Interviewer: The target is thioredoxin from Ditylenchus dipsaci: MVVLEPKDTDEFEKILKNASKSKQMVVVDFFATWCGPCRMMGPKFHKMAEQYAEMIFVKLDVEEHEELVGEYDVKVMPTFVFIKNNDQVEMIEGNNEADLRAALEKHHK

The starting minibinder is: GPTERERRLEEIRRRFEEQKPQAQELLAKAEELEAAGKADDYILDAILMLKFRLRIAEIAENGTDKALESYVAIYEFHGAEFDLDRIAEALQ

The predicted pose of the binder on its target:
Amino acid sequence: MVVLEPKDTDEFEKILKNASKSKQMVVVDFFATWCGPCRMMGPKFHKMAEQYAEMIFVKLDVEEHEELVGEYDVKVMPTFVFIKNNDQVEMIEGNNEADLRAALEKHHK
Amino acid sequence: GPTERERRLEEIRRRFEEQKPQAQELLAKAEELEAAGKADDYILDAILMLKFRLRIAEIAENGTDKALESYVAIYEFHGAEFDLDRIAEALQ
Repeated sequence: MVVLEPKDTDEFEKILKNASKSKQMVVVDFFATWCGPCRMMGPKFHKMAEQYAEMIFVKLDVEEHEELVGEYDVKVMPTFVFIKNNDQVEMIEGNNEADLRAALEKHHK
Repeated sequence: GPTERERRLEEIRRRFEEQKPQAQELLAKAEELEAAGKADDYILDAILMLKFRLRIAEIAENGTDKALESYVAIYEFHGAEFDLDRIAEALQ
């Protein structure tokens, strides 16, 4: 299982807590099933999860995660948020694969 | 007086509440076409955007300011081709 899909905020916060203990980066993809750019980036996100196996990859459907969408100030989809030690350290907005890959390499290890 | 942010959010809440009955009616009509196999790609996408818009109406009634700001921004960025008047014209 490479990409996690927590069903609610409590499950997401548990993922963050465990990742913090293991000193792992969490990479979050905020998406919607009706979002064309999200559908294009989804398979790439899954492939990146295989390439960066030391990081925790999470997908959050904006239709099901109202509190988190507001908390992370998501305004464009897809939006990718990097979280280390429960702190947001990067945000990449839109269908920007190059910036997403650059952020993954920057925070790799 | 209220801040510019507070005025904007109050106007947004009012607008989505006022437009909720029209959005519900359009969704019902679009879903009838889908069930009959008569919905083209625009109508199928409109169904999804109408459901998302109705989600925003719920947030306008019961959600936080942060959630409302995010969802409206998402809607404005992704939903430009699906305003209620345009959907209504497509369903005529």

Designer: All structures and binding effects here are predictions, not measurements, and may be mistaken.

Interviewer: The first step is F52K, in the binder's second helix, where F52 rests against target W34 and E63. What happens?

Designer: Predicted affinity is much lower. K52 reaches only W34, and binder M49 loses that tryptophan. A flexible, charged chain probably cannot replace a broad aromatic face.

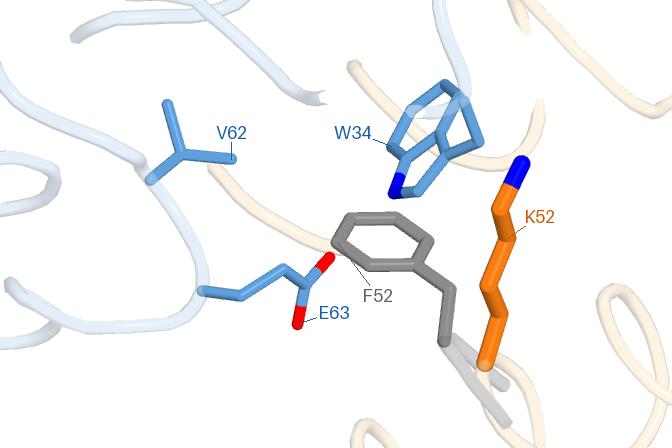
F52K near target W34, V62 and E63, with the old side chain gray, the new one orange and target residues blue. Here and below, any dashes link polar atoms that lie close in one sampled model; the discussion ignores those that don't recur across predictions.

Interviewer: What about F52A, trimming that same ring to a methyl group?

Designer: A large predicted loss, with no reliable binding pose. The ring's bulk seems to anchor the interface.

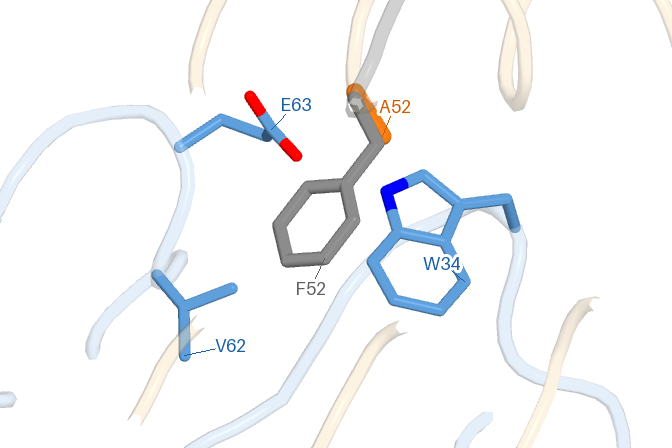
F52A with target W34, V62 and E63.

Interviewer: Binder Y71, in the third helix, touches target V62, E66 and V69 and hydrogen-bonds to V62's backbone. How does Y71M fare?

Designer: It is computed to be favorable and becomes the running best. M71 touches the same residues without the hydrogen bond. A pliable, nonpolar chain may fit better beside the valines.

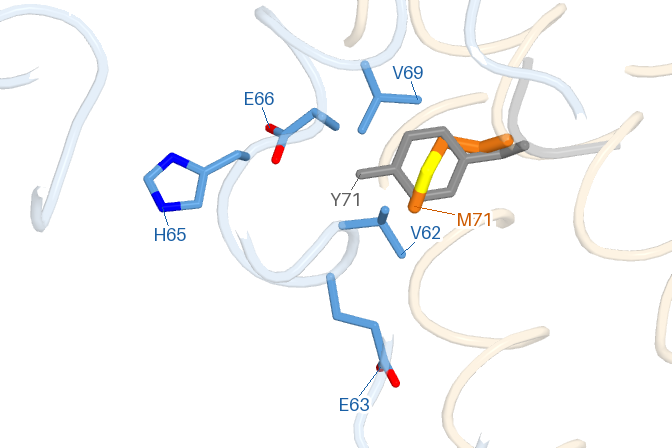
Y71M with target V62, E63, H65, E66 and V69.

Interviewer: I59, in the binder's second helix, lies against target E66. And I59R?

Designer: Predicted affinity is far lower. R59 forms a salt bridge with E66, but binder M71 loses target V69. The longer chain may disturb neighboring packing.

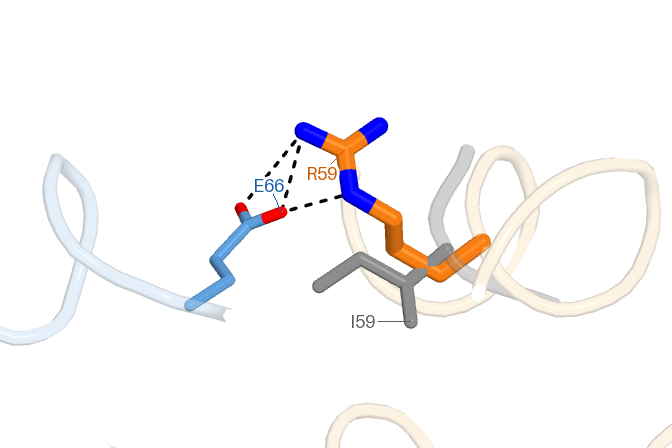
I59R beside target E66.

Interviewer: Suppose that isoleucine against E66 becomes a short polar residue, I59N?

Designer: That is computed to be strongly unfavorable. N59 only grazes E66, and M71 again loses V69, although binder D45 gains a salt bridge with target R39. Both replacements suggest that position 59 needs nonpolar packing.

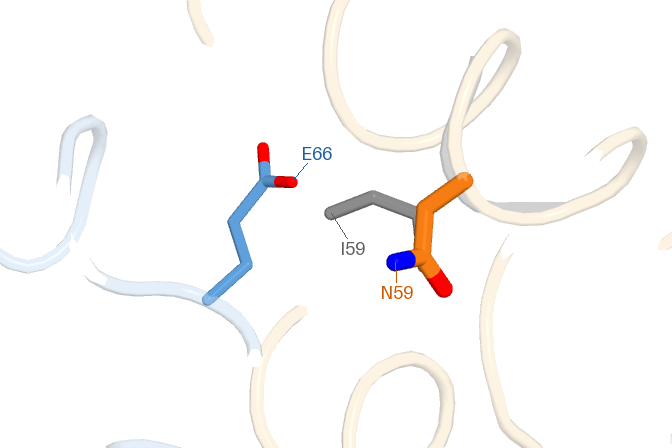
I59N beside target E66.

Interviewer: Binder M49, also in the second helix, touches target W34. What does M49K do?

Designer: Predicted affinity is about the same, so M49 stays. K49 still meets W34, plausibly through its hydrocarbon stem. Elsewhere, the D45 bridge to target R39 appears and binder S70 loses its hydrogen bond to target V74.

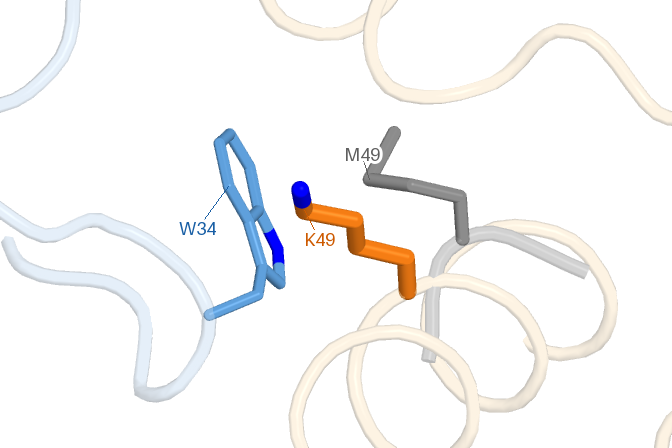
M49K beside target W34.

Interviewer: Back to binder F52, against target W34 and E63: how about F52W?

Designer: The predicted loss is large, and the binder finds no dependable pose. Being aromatic is apparently not enough, and the double ring may be too big.

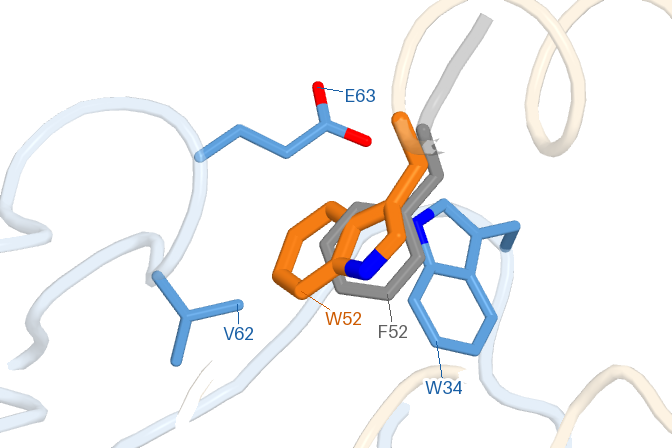
F52W with target W34, V62 and E63.

Interviewer: H78, in the binder's third helix, contacts target W34 and M77 and hydrogen-bonds to M77's backbone. What follows from H78R?

Designer: Lower predicted affinity. R78 retains only W34. Binder F77 also loses target V76, and S70 its hydrogen bond to target V69. Arginine probably cannot reproduce histidine's compact fit against this loop.

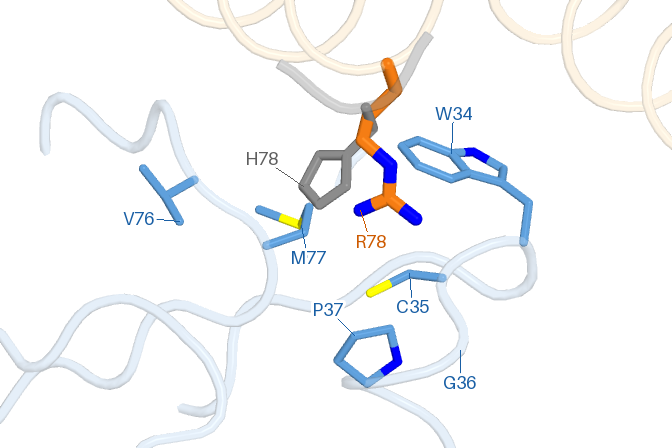
H78R with target W34, C35, G36, P37, V76 and M77.

Interviewer: In the same helix, A67 sits against target E66. What comes of A67R?

Designer: This mutation is computed to be very unfavorable. R67 touches E66 without forming a salt bridge. Binder I59 loses E66, and binder R55 loses a hydrogen bond to target E63's backbone. Crowding is the likely cause.

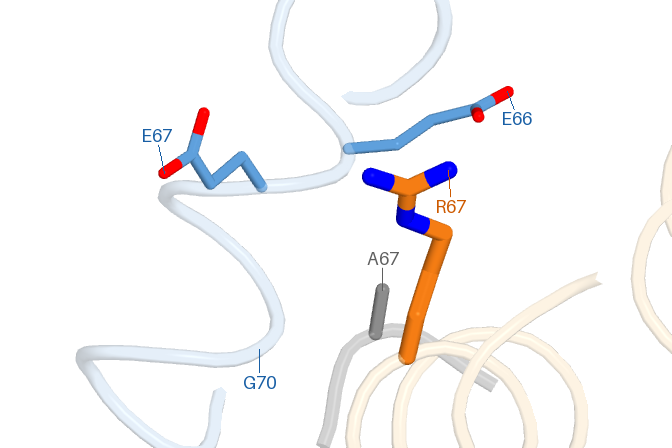
A67R with target E66, E67 and G70.

Interviewer: And F52L, putting a branched chain where the ring meets target W34 and E63?

Designer: Predicted affinity is much lower, though L52 keeps both partners. The contacts alone don't explain it, but the flat ring's shape may matter.

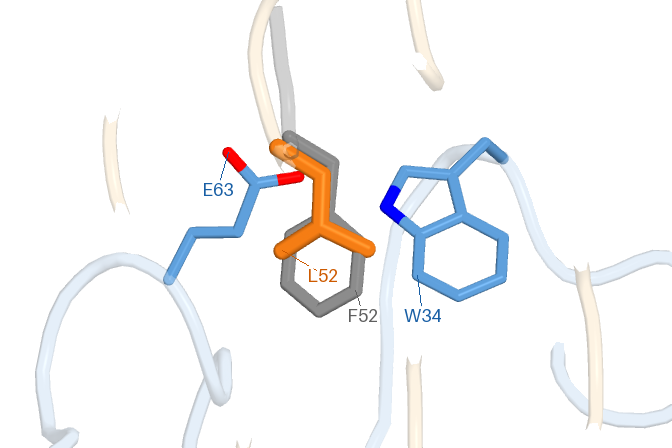
F52L with target W34 and E63.

Interviewer: Binder R55, in the second helix, has that backbone hydrogen bond to target E63 and a salt bridge with E66. What does R55L give?

Designer: A predicted gain, and the new running best. L55 gives up both polar links and lies against E63. Exposed salt bridges often contribute little because water competes for the charges, so nonpolar packing may be worth more here.

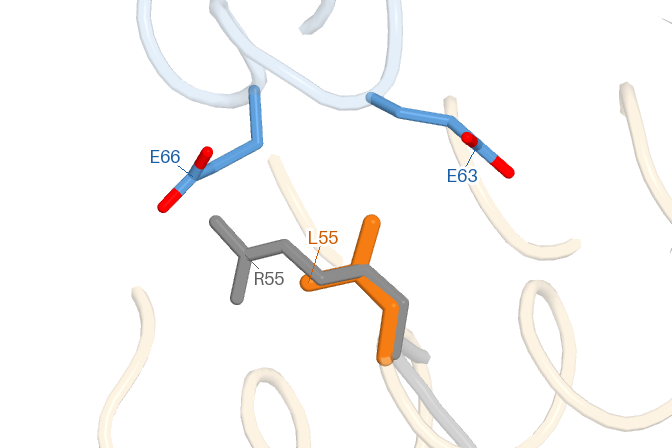
R55L with target E63 and E66.

Interviewer: With binder L55 now against target E63, how does L55M compare?

Designer: Predicted affinity is lower, so leucine stays. M55 still touches E63. Perhaps the shorter, branched leucine fits with less ordering than methionine or arginine requires.

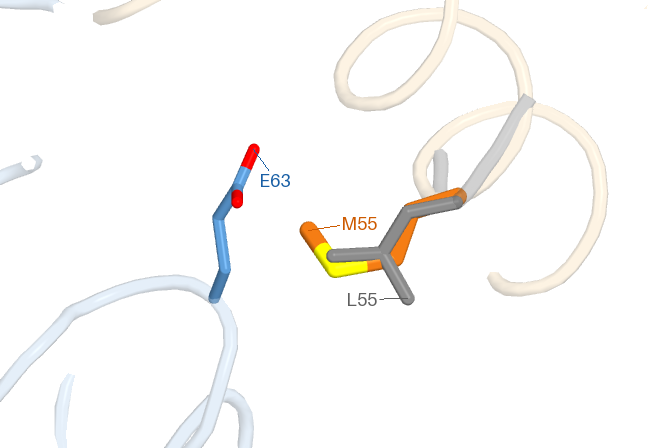
L55M beside target E63.

Interviewer: E17, in the binder's first helix, has no lasting contact with the target. What about E17R?

Designer: Essentially no predicted change, and it is not kept. R17 makes no stable contact either, which is probably why reversing the charge matters little.

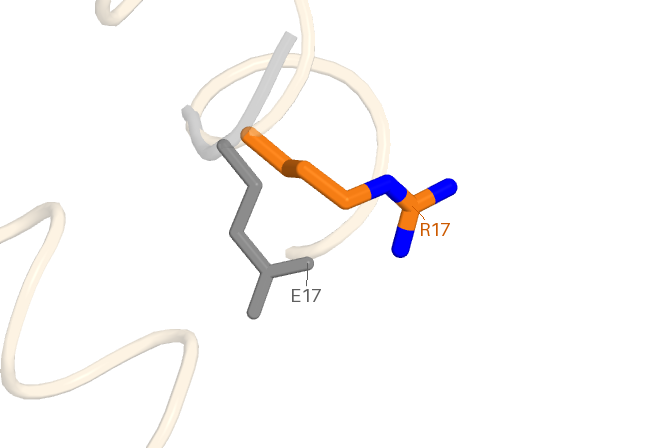
E17R, with no target residue near enough to draw.

Interviewer: Binder L48, in the second helix, leans on target W34. How does L48P turn out?

Designer: It is computed to be favorable and joins the running best. P48 still contacts W34, so the contacts offer no clear explanation. Proline often disrupts helices, but its rigid ring can sit well against tryptophan, and may do so here.

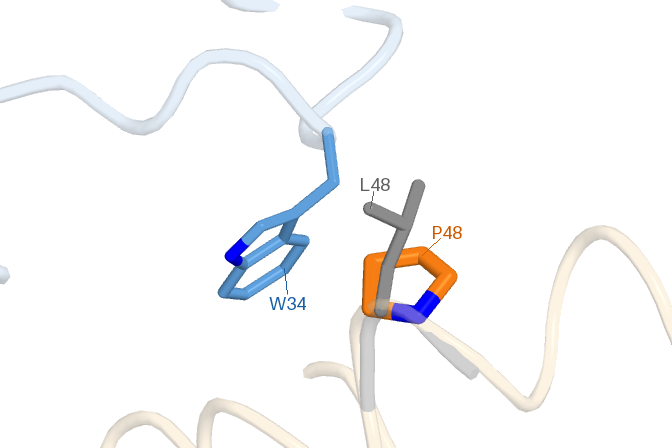
L48P beside target W34.

Interviewer: On that design, binder F52 still touches target W34 and E63. What is the result of F52I?

Designer: A predicted loss. I52 keeps both partners, but like leucine it presumably lacks the flat surface that suits this spot.

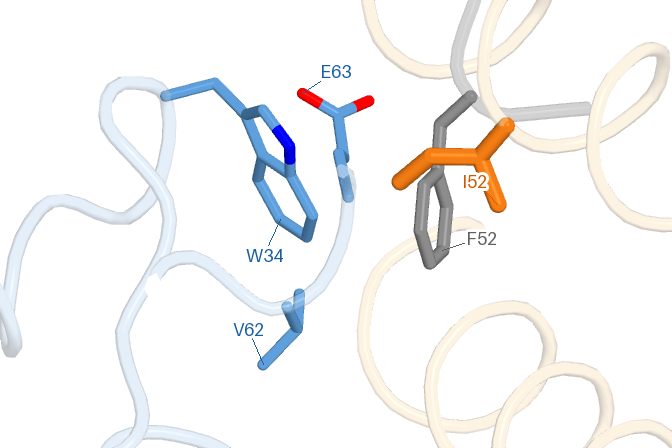
F52I with target W34, V62 and E63.

Interviewer: And H78I, replacing the histidine that touches target W34 and M77 and bonds to M77's backbone?

Designer: Predicted affinity is lower. I78 touches both residues, and binder F77 gains contact with M77, but the hydrogen bond is gone. Arginine loses it too, which suggests that the bond matters.

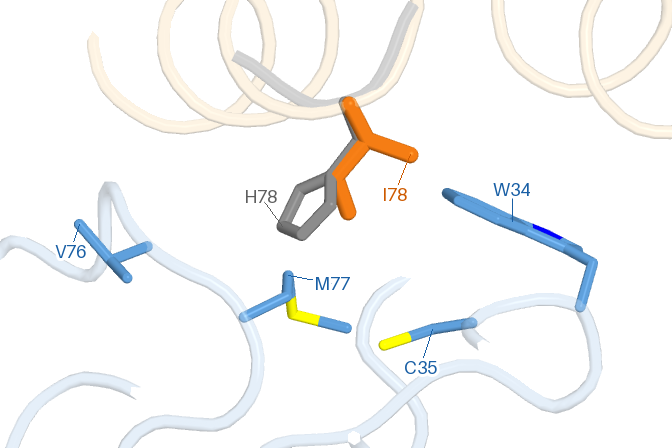
H78I with target W34, C35, V76 and M77.

Interviewer: Which design is best overall?

Designer: The one carrying Y71M, R55L and L48P, with a confidently modelled interface and much higher predicted affinity than the start: GPTERERRLEEIRRRFEEQKPQAQELLAKAEELEAAGKADDYILDAIPMLKFRLLIAEIAENGTDKALESMVAIYEFHGAEFDLDRIAEALQ

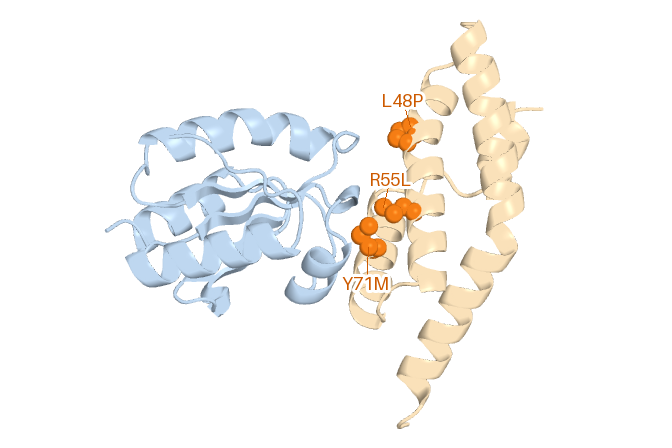
The final complex, with the target pale blue, the binder pale orange and side chains that differ from the start as orange spheres.

Interviewer: What does this target want from a binder?

Designer: The predictions favor surrounding target W34 with binder P48, M49, F52 and H78. Position 52 prefers phenylalanine to every replacement tried, and 78 prefers histidine, with its bond to target M77's backbone, while 49 tolerates lysine.

Along the target helix bearing E63, E66 and V69, they favor nonpolar side chains: leucine at binder position 55, isoleucine at 59, a small alanine at 67 and methionine at 71. Binder S70 bonds to the backbones of target V69 and V74, and binder A73, I74 and F77 cover the loop from V74 to M77, though no step tests those positions.

The main thing to avoid is reaching for E66 with arginine at 59 or 67. Despite the charges on that helix, the predictions favor close nonpolar fit over added salt bridges.